The target is a FadR/GntR family transcriptional regulator from Actinomycetes. The site is a mostly helical surface with adjoining loops, mixing charged and hydrophobic residues, and the binder is a nanobody.

Target sequence: MGRTSLVEAIASRLLDAIAAGEFETDRPLPGQAELAKQMDVSRLTVREAVKNLAQRGILRVEHGTGTFVNPRTSWADLEALSRLTDGDGLFRSQALLEVRRMLETGAAELCAERSTPALLQQLDDSLVDMQRAADSQEVDAFVAADIAFHDAILQGTGNPFVAAIFDPMRRQLERSRTETSSVPEIREHALRHHRAIRAAIASGDRRAARAAMDEHMQQTLDDLESFVAGTTPARQADESNRAAS

Starting nanobody: QVQLQESGGGLVQPGGSLRLSCAASGFIFSVASMSWVRQAPGEGREWVSGIYGSEGTTDYADSVKGRFTIARDNVKNTLYLLMDSLKSDDTAVYYCAKVKSILLKYNNLDNLSWGQGTQVTVSS

Here is the predicted structure of the unmutated complex.
């Protein structure tokens, strides 16, 4: 593994520390010699890692003053932004759902225009898995099937940019889905909407497919507000987590 | 405030297996560096294993390498230690620990914030 790969690893560790709140935005980072000592790497490696983060809009280097963390609004890196988890799971889930709604409604519309027997089979397979997981109350299996359903739609657009756009946020999306899918009523709502989406895509009706996906996203948002925000999710989650542990 | 709660300990025969769990809260779990540490009766604490940062790089003490596996579930905020081929020497209280800063060495005990511990006893 060459120095380039080490530089990326050290940049990732620095970014993790920034995301964890270890550095204040109005104060400089420790000097590069000090960082090199703490991280047990060469000063050159630290310099290159800092440069990497600066090119991504995360850091800025001010001559004679030091290196600073930029405001999050200046970050030009979706992967870096997706690492920001501030402990507000409801806000994170709502924000991710907005992104999903904007993109996946269009993806469903394109799938209706571009559908293939292979796509429809993938959707059907995921629906079977989803129903089986719901029947057995297996949250992890339900989440995996839900991801497979939506990934098939993203890939079914035939546009590689659509398929790849969620990759930086994958972990956060999976976490959000696990939180919602731990509630049995939410799983039932999701199954109903997924079947409607599949039917609309199969019909070739672009407007119907877009609307079915939009209704699914709206129901998921309503469910976040009704079952996750307005209830004691610890009771339902505790029962699920105890069984899974 | 960092909260770490270990579970899964118990009595097991030599050659047996256990899975320890650590429920974590009060910090951003997915980017944190975490360790397992153990303390045998009458002994000092010994670092056992660690998992670092968002990339999840793992490391093990020589005494457990090949027998123990550290893992985490960022969705459930849970750290695991799968212990196989247990020996009487593995008898100890096992602590889940968070490295105070991701930039600090994870196997330096002074750098760790501790859980309450769970007892593992390996005896015939």
């Amino acid at each position: 593994m060459g120095r380039t790969s080490l530089v990326e690893a050290i940049a990732s560790r620095l970014l993790d520390a920034i995301a964890a709140g270890e550095f204040e935005t109005d104060r400089p980072l420790p000097g590069q010699a000090e960082l090199a000592k703490q991280m047990d790497v060469s000063r050159l490696t630290v310099r290159e890692a800092v440069k990497n983060l600066a090119q991504r809009g995360i850091l800025r280097v001010e001559h004679g003053t030091g290196t600073f963390v930029n405001p999050r609004t200046s970050w030009a890196d979706l992967e870096a932004l997706s690492r920001l988890t501030d402990g507000d799971g409801l806000f994170r889930s709502q924000a991710l759902l907005e992104v999903r709604r904007m993109l996946e409604t269009g993806a469903a519309e394109l799938c209706a225009e571009r559908s293939t027997p292979a796509l429809l089979q993938q959707l059907d397979d995921s629906l079977v898995d989803m129903q089986r997981a719901a029947d057995s109350q297996e949250v992890d299996a339900f989440v995996a099937a839900d991801i497979a359903f939506h990934d098939a739609i993203l890939q079914g657009t035939g546009n590689p940019f659509v398929a790849a756009i969620f990759d930086p946020m994958r972990r956060q999306l999976e976490r959000s889905r696990t939180e919602t899918s731990s509630v049995p009523e939410i799983r039932e709502h999701a199954l109903r909407h997924h079947r409607a989406i599949r039917a609309a895509i199969a019909s070739g009706d672009r407007r119907a497919a877009r609307a079915a996906m939009d209704e699914h996203m709206q129901q998921t948002l309503d469910d976040l507000e009704s079952f996750v925000a307005g209830t004691t999710p610890a009771r339902q989650a505790d029962e699920s987590n105890r069984a899974a542990s | 405030q960092v909260q770490l709660q270990e579970s899964g300990g118990g009595l097991v025969q030599p050659g047996g297996s256990l899975r320890l769990s650590c429920a974590a809260s009060g910090f951003i779990f997915s980017v944190a560096s975490m360790s397992w540490v153990r303390q045998a009766p009458g002994e000092g604490r010994e670092w056992v294993s660690g998992i670092y940062g968002s990339e999840g790089t793992t490391d093990y003490a020589d005494s457990v390498k090949g027998r123990f596996t550290i893992a985490r579930d960022n969705v459930k905020n849970t750290l695991y230690l799968l212990m196989d081929s247990l020996k009487s020497d593995d008898t100890a209280v096992y602590y889940c620990a968070k490295v105070k800063s991701i930039l600090l060495k994870y196997n330096n005990l002074d750098n760790l914030s501790w859980g309450q511990g769970t007892q593992v006893t390996v005896s015939s």

All structures and outcomes here are computed, and none comes from an assay. Each step edits the template, meaning the best design so far. Numbering is sequential along each chain, with no antibody scheme.

Step 1 is I102R in CDR3, and predicted binding is reduced. The isoleucine rests against target D16 and A17, with a backbone hydrogen bond to E22. The arginine variant has no reliable placement, perhaps because a long, charged chain fits poorly against this helix.

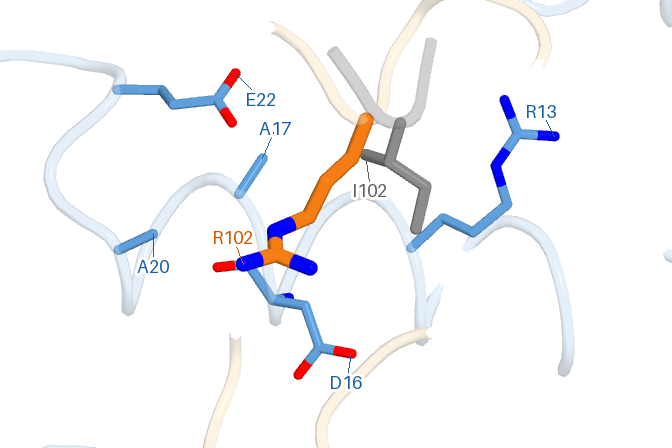
I102R near target D16, A17 and E22, with the old side chain gray, the new one orange and target residues blue. These views use one predicted model apiece and draw its polar contacts as dashes; the text counts only contacts that most of the models share.

Step 2 pairs I28Q in CDR1 with L103Y in CDR3, leaving predicted binding about unchanged. Glutamine trades contact with target T85 for a hydrogen bond to R83's backbone. Tyrosine leaves the target's hydrophobic A17, F23 and M39 for Q38 and a backbone bond to R13. The nanobody shifts, its K98 pairing with target E22 while its I102 loses contact, so gains and losses may cancel.

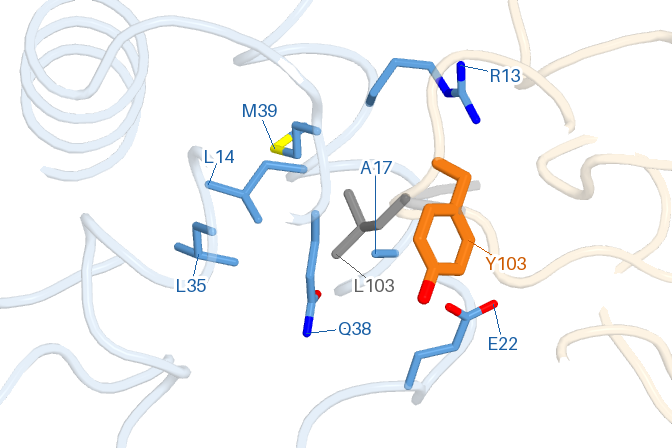
L103Y beside target R13, A17, Q38 and M39.

With I102P in step 3, predicted binding is greatly improved. Proline still covers target D16 and A17, but the backbone bond moves from target E22 to R13, and binder K105 gains a salt bridge to target D40. Contacts with target T85 and F23 drop away. Proline's ring restricts the backbone, plausibly holding CDR3 in a suitable shape. This becomes the template.

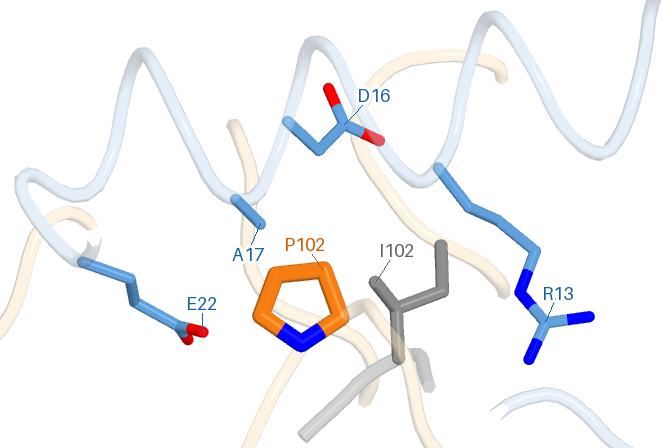
I102P with target R13, D16, A17 and E22.

Step 4 combines S54M in CDR2 with S101L and L103R in CDR3, and predicted binding is sharply reduced. Binder S54 hydrogen-bonds to target D16 and R83, and binder S101 to target E22. Removing both hydroxyls while putting a charge against target L14, A17 and M39 could explain why no convincing complex emerges.

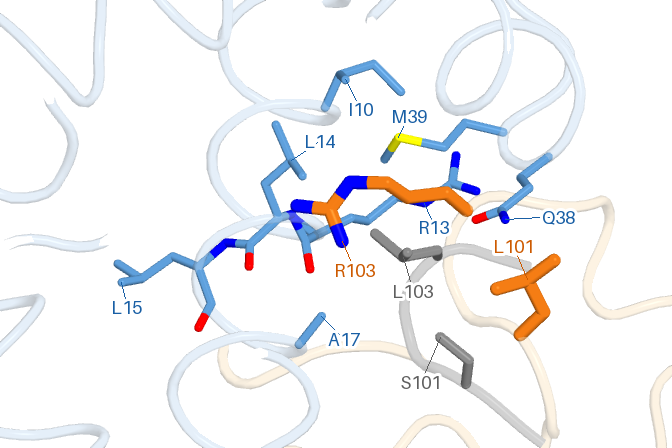
L103R and S101L, overlaid on the earlier pose, near target L14, A17 and M39.

Step 5, K105P in CDR3, also greatly reduces predicted binding. The salt bridge to target D40 can no longer form, and the placement becomes uncertain. Proline may distort the loop here as well.

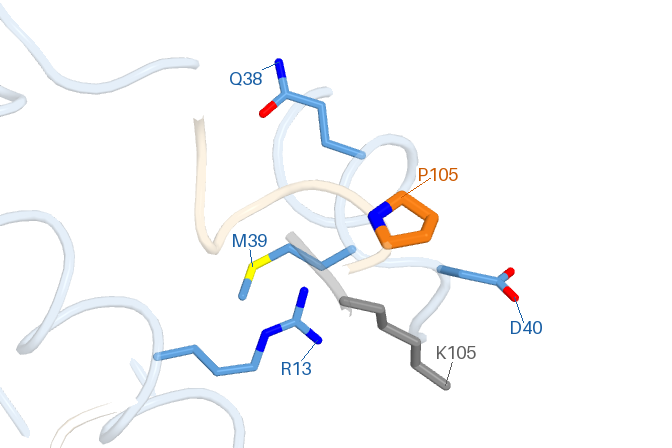
K105P near target Q38, M39 and D40.

In step 6, S30N, E55Y and P102K, one in each CDR, leave predicted binding much reduced. The template's S30 touches target D86, and its E55 hydrogen-bonds to target S12. Losing the proline is a reasonable suspect, but there is no dependable pose and the edits cannot be separated.

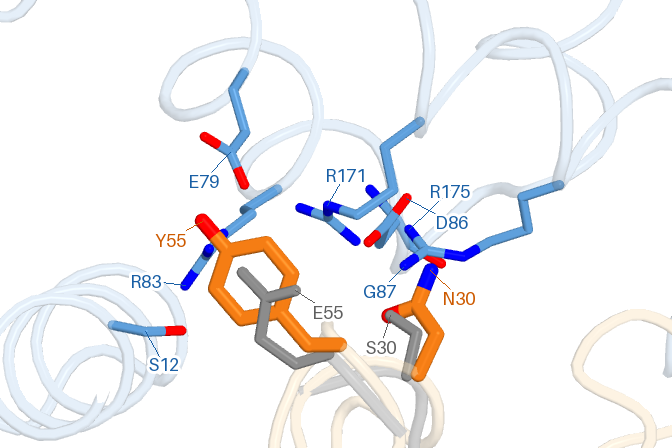
E55Y and S30N, overlaid on the earlier pose, near target S12, R83 and D86.

Step 7 tries I28T with Y52E and E55D in CDR2: predicted binding is strongly reduced. Binder I28 only grazes the target, whereas Y52 lies against target R13 and hydrogen-bonds to it. Glutamate could in principle pair with that arginine, but lacks the ring's broad surface, which may contribute to the unresolved placement.

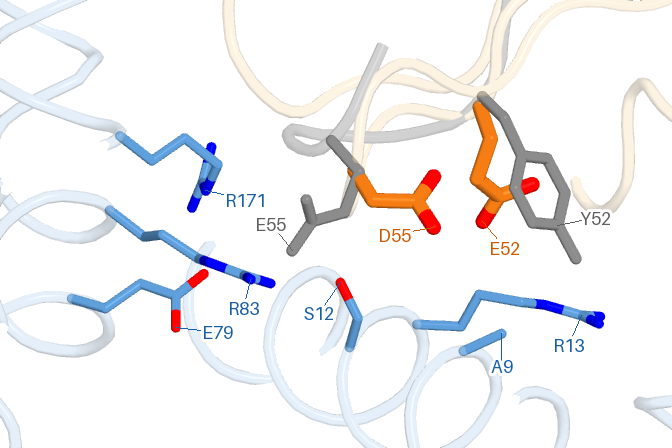
E55D and Y52E, overlaid on the earlier pose, near target S12 and R13.

Step 8 brings I28H, S54D and E55S, and predicted binding is improved. In a shifted pose, histidine hydrogen-bonds to the backbone of target R83 and meets D86 and G87. Aspartate forms salt bridges with target R83, R92, R171 and R175, though it also approaches the like-charged E79. Binder S55 gives up the bond to target S12. This step alone cannot assign credit, and all three edits enter the template.

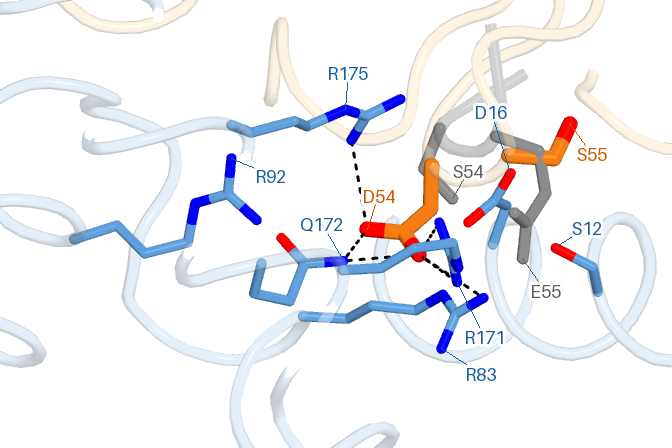
S54D and E55S among target S12, R83, R92, R171 and R175.

After H28Y in step 9, predicted binding is essentially unchanged. Tyrosine keeps histidine's contacts and adds target A19, while binder V31 loses target R83 and binder D54 loses its backbone bond to target R171. Either ring seems acceptable, and histidine stays.

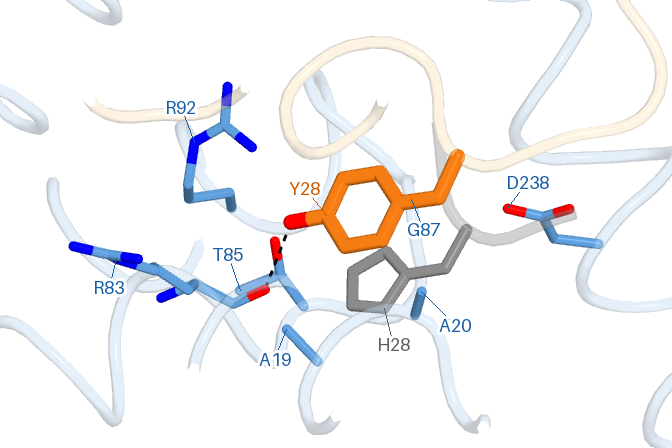
H28Y near target A19, R83 and G87.

Step 10 is V31Y in CDR1, which reduces predicted binding. Valine nestles against target D16, A20 and R83. Tyrosine reaches A19 and bonds to R83's backbone but leaves D16, and binder D54 again loses its backbone bond to target R171. A compact side chain seems to fit better.

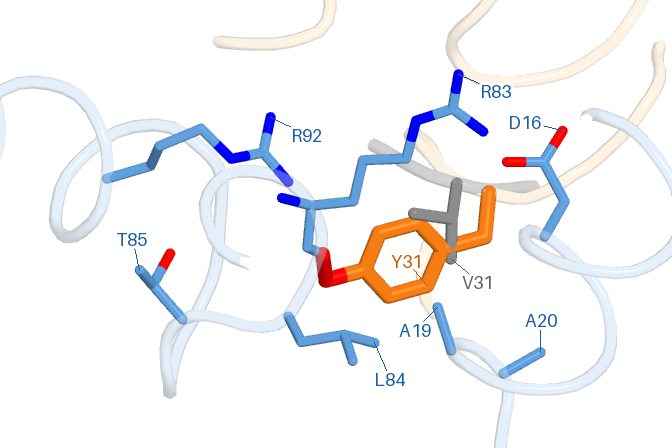
V31Y beside target D16, A19, A20 and R83.

With S30Y, V31R and S55Y in step 11, predicted binding is heavily reduced. Both serines make only glancing contact, while the valine is well seated. No trustworthy pose results, possibly because three larger side chains crowd the interface and one brings positive charge near target R83.

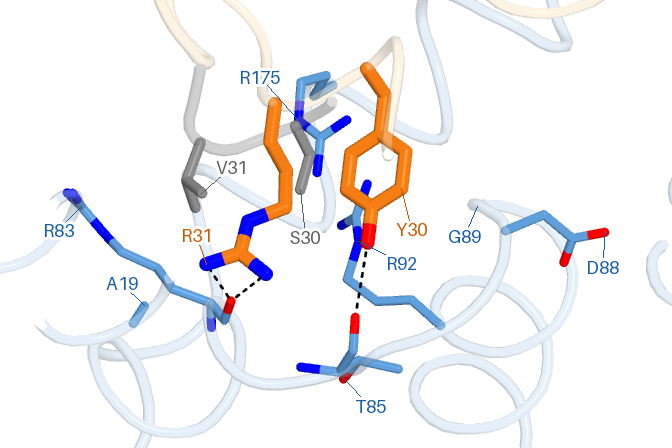
V31R and S30Y near target A19, R83 and R92.

Step 12 makes the single CDR2 edit G53F, and predicted binding is greatly reduced. Glycine only brushes target D16 and R175, yet the variant cannot be placed reliably. There may be no room for a ring, or the loop may need glycine's backbone freedom.

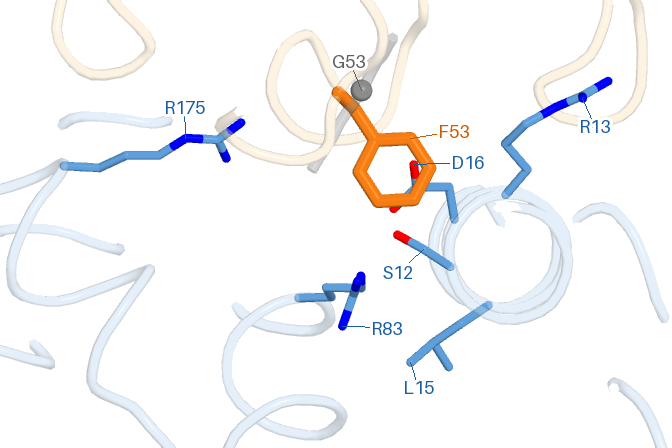
G53F, overlaid on the earlier pose, near target D16 and R175.

Step 13 applies the reversions H28I and D54S, and predicted binding holds roughly level. Isoleucine still meets target D86 and G87 without histidine's hydrogen bond, and serine bonds to target D16 in place of the salt bridges. The template stays. Since this variant retains only E55S from step 8, that edit probably mattered more than its sparse contacts suggest.

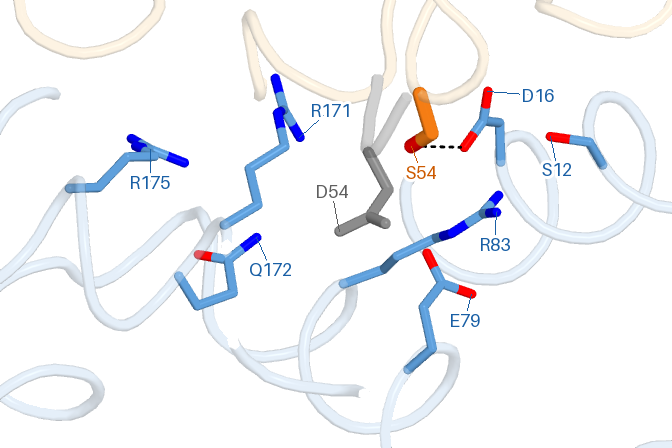
D54S among target D16, R83, R171 and R175.

Step 14 couples D54S with Y106I in CDR3, and predicted binding is improved. Serine hydrogen-bonds to target D16 and R83, shedding both the salt bridges and the charge near E79. The pose shifts, and binder S30 gains a hydrogen bond to target D86. Neither residue at binder position 106 touches the target consistently, so contacts don't explain its part, if any. Both edits join the template.

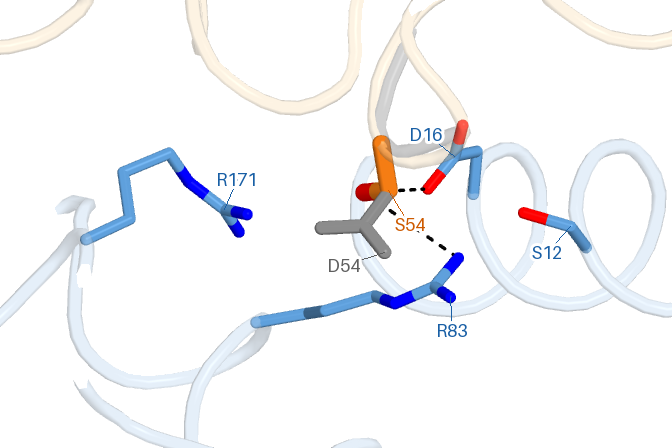
D54S near target D16 and R83, with the old binder overlaid on the new pose.

For step 15, H28R, Y52E and S55G leave predicted binding far reduced. As the pose shifts, arginine loses histidine's bond to target R83, glutamate still lies against target R13, and glycine makes little contact. Y52E also appears in step 7, which casts suspicion on it without isolating it.

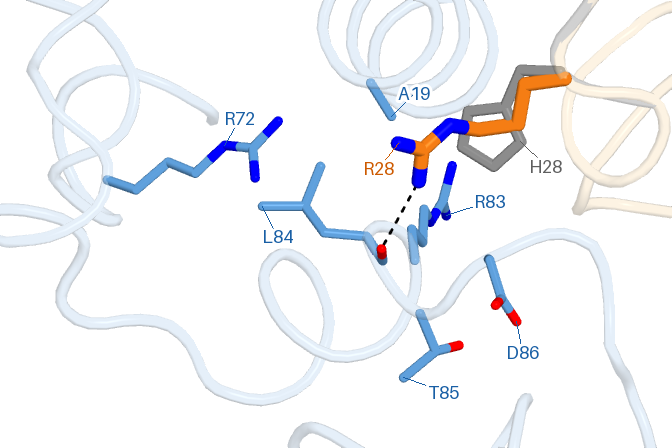
H28R near target R83 and D86, with the old binder overlaid on the new pose.

Step 16 introduces V31K, S54Y and L103W, and predicted binding is severely reduced. Each edit enlarges a residue already seated on the target, around D16 and R83 or on the L14, A17 and M39 patch. Crowding may be why no credible pose is found.

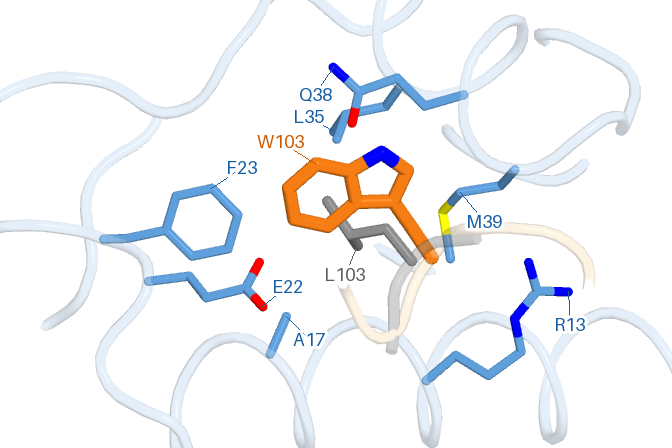
L103W, overlaid on the earlier pose, near target A17, F23 and M39.

The best design is the step 14 template, carrying I28H, E55S, I102P and Y106I. Its pose is modelled with confidence, and its predicted binding is greatly improved over the start.

Final nanobody: QVQLQESGGGLVQPGGSLRLSCAASGFHFSVASMSWVRQAPGEGREWVSGIYGSSGTTDYADSVKGRFTIARDNVKNTLYLLMDSLKSDDTAVYYCAKVKSPLLKINNLDNLSWGQGTQVTVSS

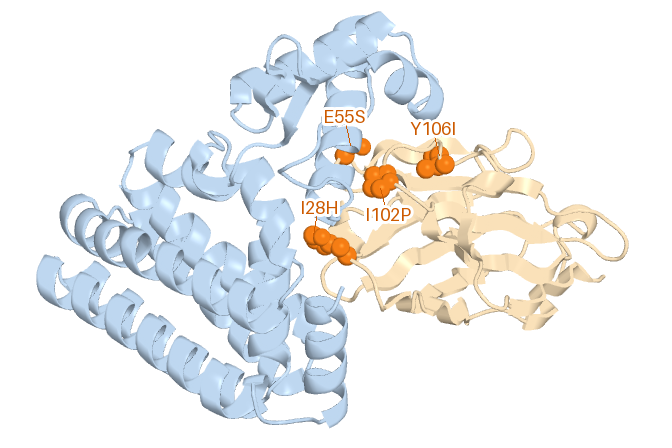
The final complex, with the target pale blue, the binder pale orange and side chains that differ from the start as orange spheres.

For this target, the predictions favor a CDR3 with proline at 102 against target D16 and A17, and lysine at 105 pairing with target D40. Single edits support both, as they do compact valine at binder 31 and glycine at 53. With less direct evidence, they favor binder L103 on the hydrophobic patch, S101 bonding to target E22, and binder Y52 against target R13.

Small polar residues suit binder positions 54 and 55, with no clear reward for extra salt bridges at 54. Position 28 accepts histidine or tyrosine bonding to the target backbone. The things to avoid are bulk at binder 31 and 53, long positive side chains at 102, proline at 105 and, more tentatively, glutamate at 52 or several enlargements at once.